Scientist: The target is a VRR-NUC domain-containing protein from a marine sediment metagenome.

Target sequence: MSETQIVREIIRQLKKAGGDGYHVHGSTMQRAGEPDIDGSYPSSDGEWLHLKIEVKTATGVATLLQLYRLEEYRKRGYTTGVVRSWVDVLKLIRRANVNNTNHRR

Starting minibinder: DDEAELDRLFAQASAVIDALEANGFDFNAYNSNPNYNPFAGDGGAASGHLSPRVRRLLRRFRRLLLRIFRARRKIRRLRRRARQ

Co-folded model of the target and the binder:
Amino acid sequence: MSETQIVREIIRQLKKAGGDGYHVHGSTMQRAGEPDIDGSYPSSDGEWLHLKIEVKTATGVATLLQLYRLEEYRKRGYTTGVVRSWVDVLKLIRRANVNNTNHRR
Amino acid sequence: DDEAELDRLFAQASAVIDALEANGFDFNAYNSNPNYNPFAGDGGAASGHLSPRVRRLLRRFRRLLLRIFRARRKIRRLRRRARQ
Repeated sequence: MSETQIVREIIRQLKKAGGDGYHVHGSTMQRAGEPDIDGSYPSSDGEWLHLKIEVKTATGVATLLQLYRLEEYRKRGYTTGVVRSWVDVLKLIRRANVNNTNHRR
Repeated sequence: DDEAELDRLFAQASAVIDALEANGFDFNAYNSNPNYNPFAGDGGAASGHLSPRVRRLLRRFRRLLLRIFRARRKIRRLRRRARQ
């Protein structure tokens, strides 16, 4: 499955779940290493998770700059990670939801 | 504190990114080549054309990024313990 096909599937699943997603194309005037998907997902507390996701094939490896960009966004409150499938996105979302629930206690 | 350390590490990493660009390192070529990995093997064949200065900056960037990951992992562990 190509990287583009994985991106499309993730965006389809985000929309199906009540969120949204956009493929950040390399032909735009964005910074080097910008994550592939800019997305949103409804949080368990009625808020939104804002996503910045780097997509790789099964054998693909994120570059150092790509990993740095993800950490940059995570510091700003985004839910971030390197994923190879929709299941990986769900793991990121589940982890983020658990953290948000505990912060409200 | 851990947040202040993270801020310092990001500031240092940002400066190294700027220095890499000032020394002609092409991040677009680096990011657009799925086989390009400056850490592959003994510094990687793809990095063999880089100047010694650019190679030093990349090593510094790698070290800073590893420290950022370590600091984030520590913050995550502390948050998990607070939940218990």

Colleague: Every structure and effect here comes from a model's prediction of the interface, and none is confirmed by experiment.

Scientist: What do N31G and F61Y do to the binder in round one?

Colleague: Asn31 hydrogen-bonds to target Thr63, and Phe61 packs against target Leu64, Leu65 and Tyr68. The pair brings a large predicted loss, with no reliable pose. Removing a hydrogen bond or pushing a hydroxyl into a nonpolar patch could each be responsible.

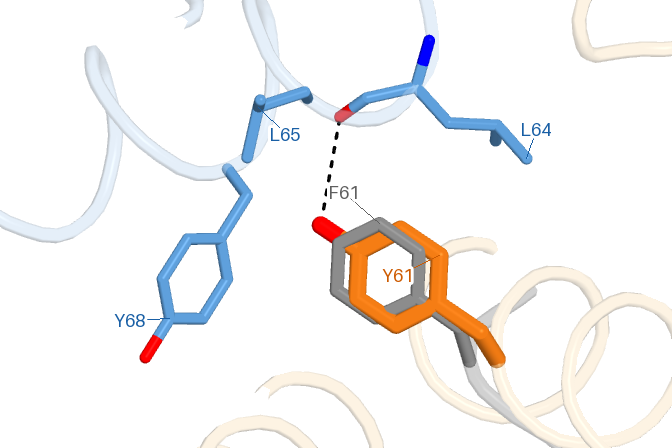
F61Y beside target Leu64, Leu65 and Tyr68, with the old side chain gray, the new one orange and target residues blue. The close-ups each come from a single predicted structure, whose polar contacts are dashed; a bond that most other predictions lack is treated as absent in the text.

Scientist: And R62K with L65Y?

Colleague: Binder Arg62 touches target Leu64, while binder Leu65 lies against target Leu64, Leu67 and Tyr68. The variant is predicted to bind more tightly and becomes the parent, the design that further substitutions build on. Both new residues keep those partners, and binder Phe69 slips away from target Leu67 and Glu71, so the contacts don't explain the gain.

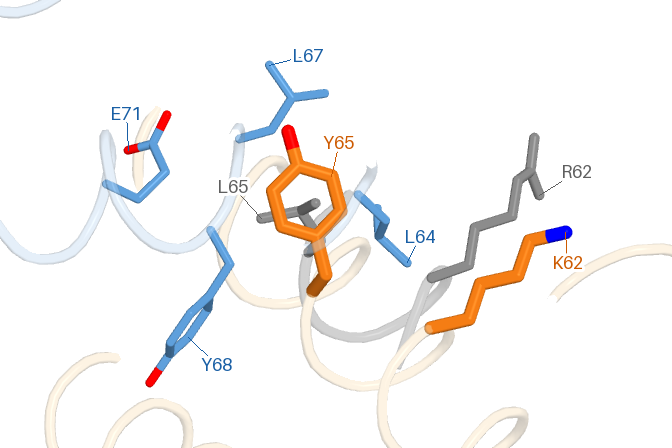
L65Y and R62K with target Leu64, Leu67, Tyr68 and Glu71.

Scientist: How about A13I, F27Y and R83F?

Colleague: Ala13 rests on target Tyr68, Phe27 on target Ala32 and Leu65, and Arg83 hydrogen-bonds to target His103. Together the substitutions are computed to be strongly unfavorable, leaving the binder's placement uncertain. Crowding at 13, added polarity at 27 and the missing hydrogen bond are all candidates.

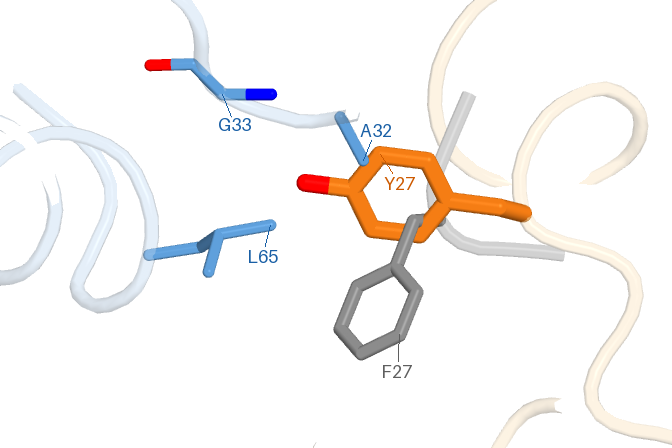
F27Y overlaid on the parent's pose, near target Ala32, Gly33 and Leu65.

Scientist: Round four combines N31R and Y65L.

Colleague: Asn31 bonds to target Thr63, and Tyr65 covers target Leu64, Leu67 and Tyr68. This version underperforms badly in silico and has no dependable pose. Since the starting binder accommodates leucine at 65, the long, charged arginine is the likelier cause, though it isn't tested alone.

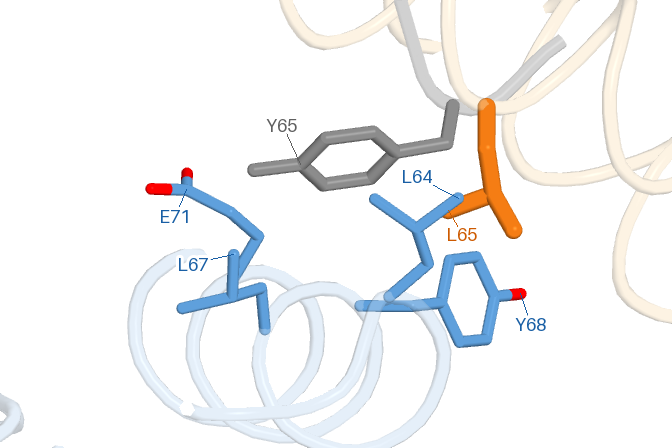
Y65L with target Leu64, Leu67, Tyr68 and Glu71.

Scientist: What happens with N28I and F61N?

Colleague: Asn28 only grazes target Ala32, whereas Phe61 sits among target Leu64, Leu65 and Tyr68. The predicted loss is large, and no convincing complex forms. I suspect a small, polar asparagine cannot cover that hydrophobic patch, but N28I may contribute.

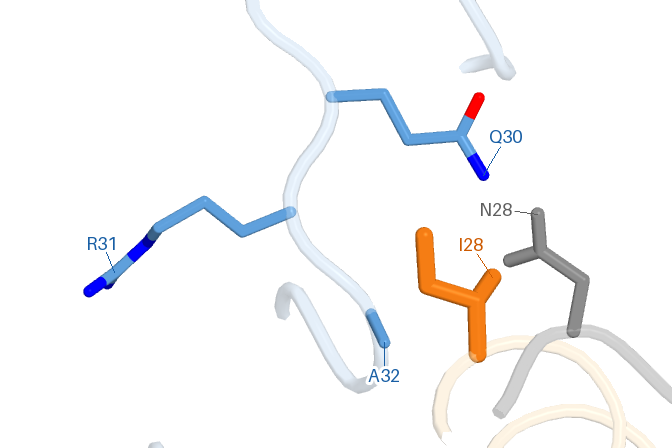
N28I overlaid on the parent's pose, near target Gln30, Arg31 and Ala32.

Scientist: And Y30L together with K62Q?

Colleague: Tyr30 packs against target Thr63 and hydrogen-bonds to the backbone of target Leu64, a residue Lys62 also touches. The variant is predicted to bind far more weakly, without a trustworthy pose. Leucine's side chain cannot make that bond and glutamine removes a charge, but their effects can't be separated.

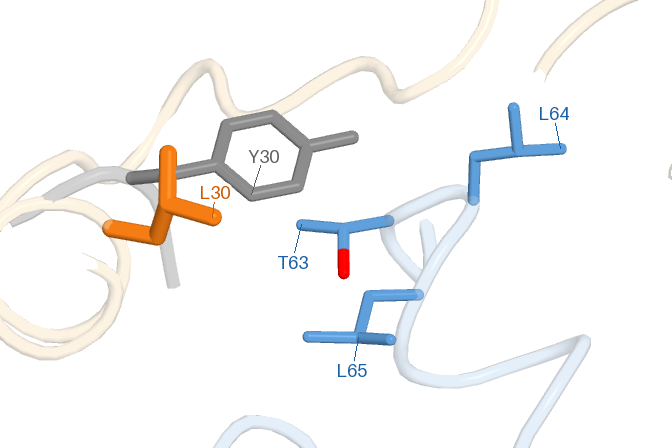
Y30L overlaid on the parent's pose, beside target Thr63, Leu64 and Leu65.

Scientist: Round seven brings I68M and F69L.

Colleague: Binder Ile68 contacts target Tyr68 and Glu71, and Phe69 just brushes that glutamate. The pair is computed to be unfavorable, so the parent stays. Met68 keeps the tyrosine but loses the glutamate, while Leu69 remains marginal. Flexible methionine may fill this spot less snugly than branched isoleucine.

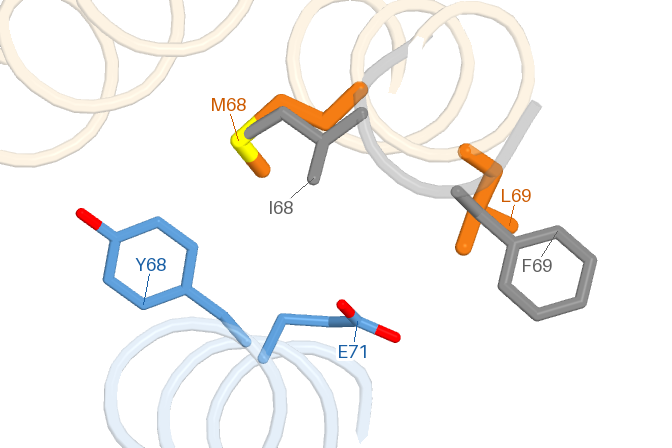
I68M and F69L with target Tyr68 and Glu71.

Scientist: What about Y36Q and Y65V?

Colleague: Tyr36, in a binder loop, has no lasting target contact, and Tyr65 meets target Leu64, Leu67 and Tyr68. The result outperforms the parent in silico and replaces it. Gln36 also stays off the target. Val65 keeps Leu64 and Tyr68, while binder Phe69 regains target Leu67 and Glu71. The smaller side chain may give its neighbor room, though the loop substitution could matter too.

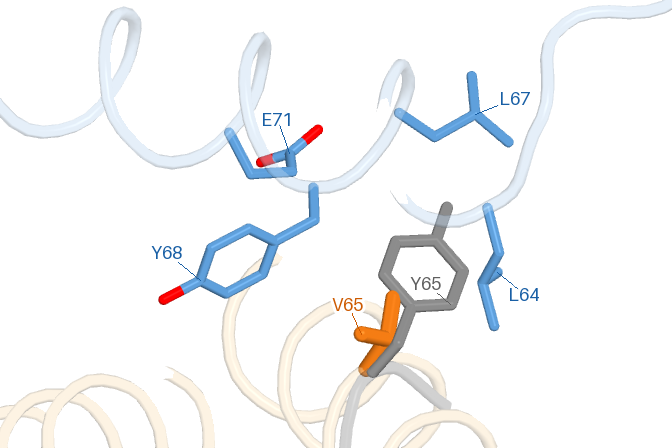
Y65V with target Leu64, Leu67, Tyr68 and Glu71.

Scientist: How do V65T and R83M fare?

Colleague: Val65 packs against target Leu64 and Tyr68, and Arg83 now leans on target Asn102. They give a large predicted loss and no settled pose. Threonine has valine's shape but places a hydroxyl against nonpolar surface, which is plausibly costly. Losing the arginine could also hurt.

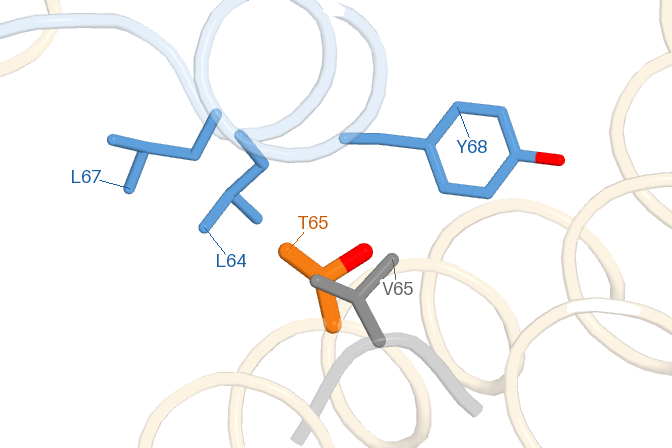
V65T with target Leu64, Leu67 and Tyr68.

Scientist: Round ten pairs N33D with F69I.

Colleague: Loop residue Asn33 makes no consistent target contact, and Phe69 lies on target Leu67 and Glu71. This is a predicted gain, and both substitutions carry forward. Asp33 remains uninvolved, Ile69 keeps only Glu71, and binder Ile68 picks up a contact with that glutamate. Perhaps the helix seats better without the ring, although neither substitution is isolated.

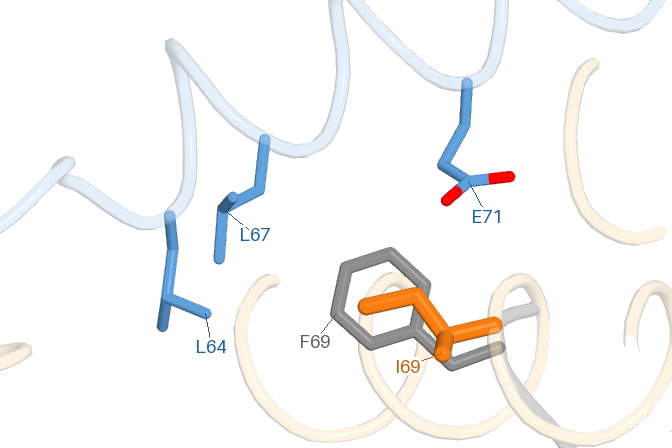
F69I with target Leu64, Leu67 and Glu71.

Scientist: What does A13I do by itself?

Colleague: Ala13 sits against target Tyr68. Replacing it is computed to be strongly unfavorable. Ile13 still reaches the tyrosine, but the binder shifts: Phe10 loses target Tyr68, and Phe61 and Val65 lose target Leu64. The extra bulk seems to wedge the surfaces apart, which could also account for round three.

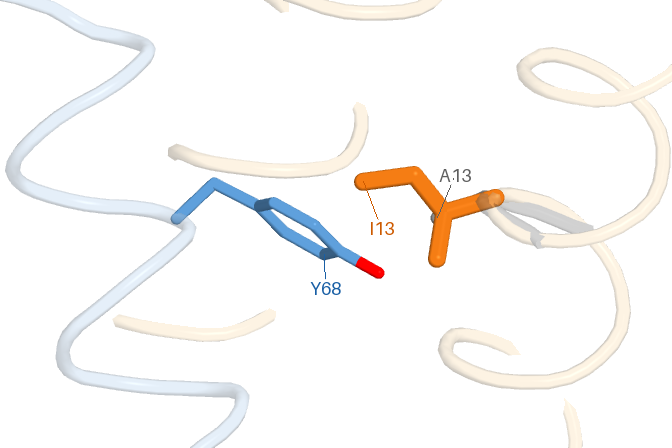
A13I beside target Tyr68, with the parent overlaid on the variant's pose.

Scientist: And R76E alone?

Colleague: Arg76 has no stable target contact in the parent, though in the starting design it lies near target Arg74. The variant is predicted to bind more tightly and takes over as parent. Glu76 makes only glancing contact with Arg74, so the benefit probably comes from swapping a repelling charge for an attracting one nearby.

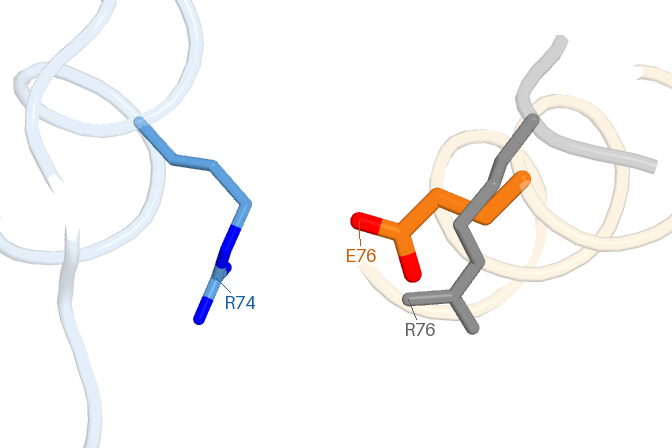
R76E with target Arg74.

Scientist: Round thirteen is Y30P.

Colleague: By now Tyr30 has no persistent contact with the target. The prediction is essentially unchanged, and the parent is retained. Pro30 makes no steady contact either, suggesting that this interface does not depend on the tyrosine's earlier hydrogen bond.

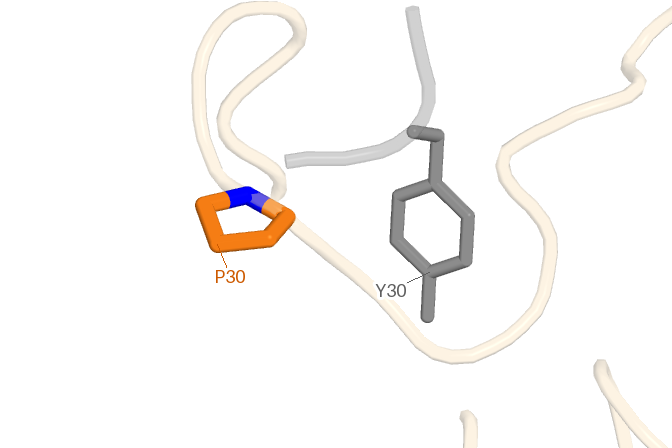
Y30P with the parent overlaid on the variant's pose and no target residue close enough to draw.

Scientist: What about F10L, P34K and A71V?

Colleague: Phe10 packs against target Tyr68, Glu71, Glu72 and Lys75, while Pro34 and Ala71 lack regular target contacts. The trio is computed to be favorable and becomes the parent. Leu10 gives up Glu72 but adds a backbone hydrogen bond with Tyr68; Lys34 and Val71 stay off the target.

Binder Glu3 gains a salt bridge to target Lys75, and Ile17 reaches target Leu65, although Phe27 loses target Ala32 and Val65 loses target Tyr68. Leucine may let the first helix settle closer, but the credit can't be assigned to it alone.

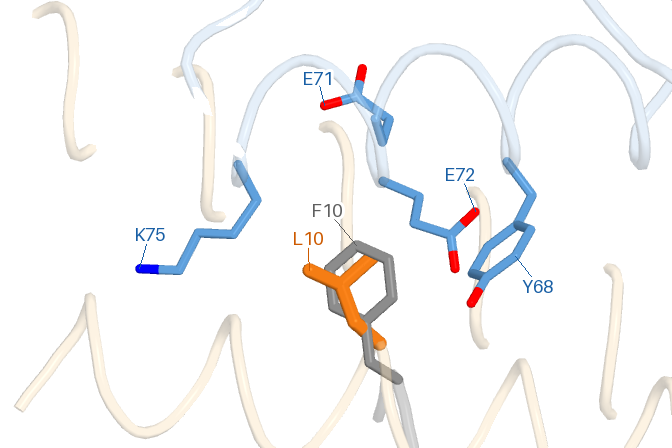
F10L with target Tyr68, Glu71, Glu72 and Lys75.

Scientist: How do L10A, I68R and R72H turn out?

Colleague: Leu10 touches target Tyr68, Glu71 and Lys75, and Ile68 touches the first two. Arg72 forms a salt bridge with target Glu71 and lies against target Arg74. The combination underperforms heavily in silico.

Ala10 hardly reaches the target, and Ile17 loses target Leu65. Arg68 pairs with target Glu72 but leaves Tyr68 and approaches the like-charged Lys75. His72 trades the salt bridge for a hydrogen bond. The new polar contacts apparently cannot repay the lost packing around the tyrosine.

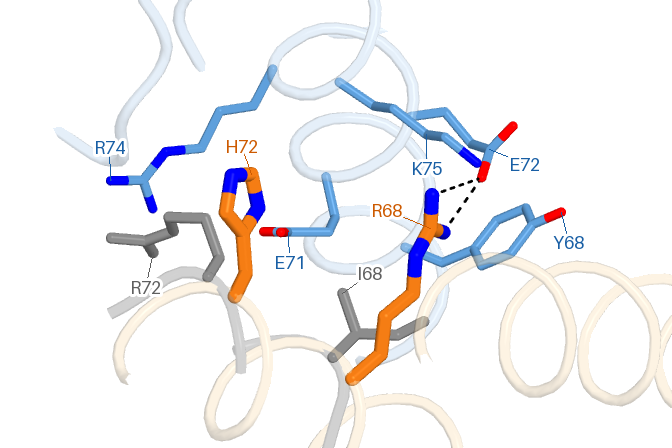
I68R and R72H with target Tyr68, Glu71, Glu72, Arg74 and Lys75.

Scientist: And L10I, A13L and E76M?

Colleague: Leu10 and Ala13 both contact target Tyr68, with Leu10 also on Glu71 and Lys75, and Glu76 skims target Arg74. The variant is predicted to bind much more weakly and cannot be placed reliably. Bulk at 13 and an uncharged residue at 76 both run against earlier single substitutions, and isoleucine's branching at 10 may add strain.

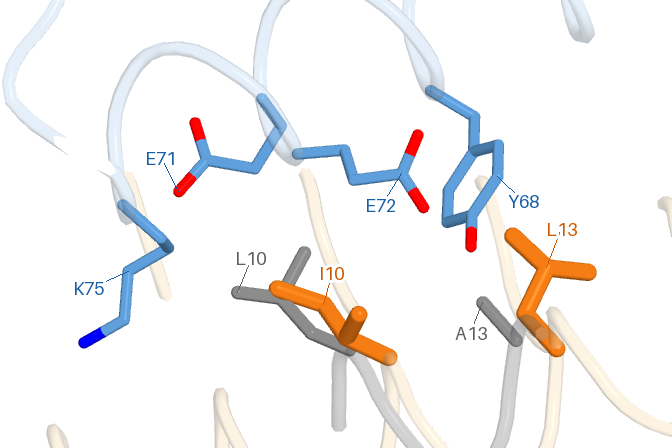
L10I and A13L with target Tyr68, Glu71, Glu72 and Lys75.

Scientist: Which design comes out best overall?

Colleague: The parent from round fourteen, with a confidently modelled interface and a large predicted gain over the start. Relative to that sequence it carries F10L, N33D, P34K, Y36Q, R62K, L65V, F69I, A71V and R76E.

Final sequence: DDEAELDRLLAQASAVIDALEANGFDFNAYNSDKNQNPFAGDGGAASGHLSPRVRRLLRRFKRLVLRIIRVRRKIERLRRRARQ

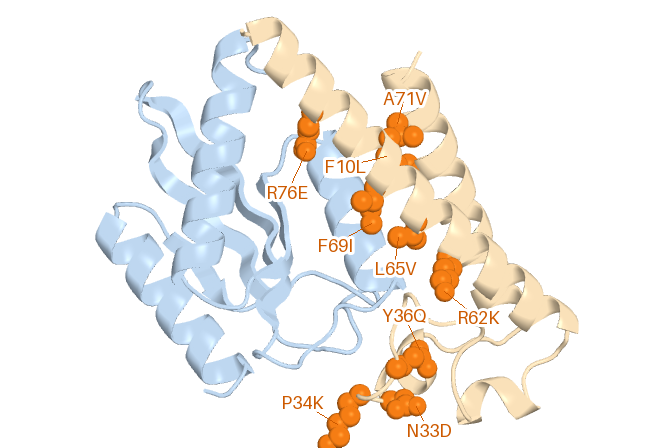
The whole final complex, with the target pale blue, the binder pale orange and side chains that differ from the start as orange spheres.

Scientist: So what does this target want from a binder?

Colleague: The predictions favor close hydrophobic packing around target Leu64, Leu65 and Tyr68. The binder supplies it with Phe27, Phe61 and aliphatic side chains at 10, 17, 65 and 68, with Ile69 alongside against target Glu71. Position 13 should stay as small as alanine.

Around that core, they favor complementary charges: binder Glu3 and Asp7 facing target Lys75, Arg72 facing target Glu71, and Glu76 near target Arg74. Asn31, next to target Thr63, and Arg83, next to target Asn102, look worth keeping, though neither is changed alone.

Avoid bulk at 13 and positive charge at 76, the two lessons backed by single substitutions. More tentatively, avoid making 27, 61 or 68 more polar, putting threonine at 65, or shrinking 10 to alanine.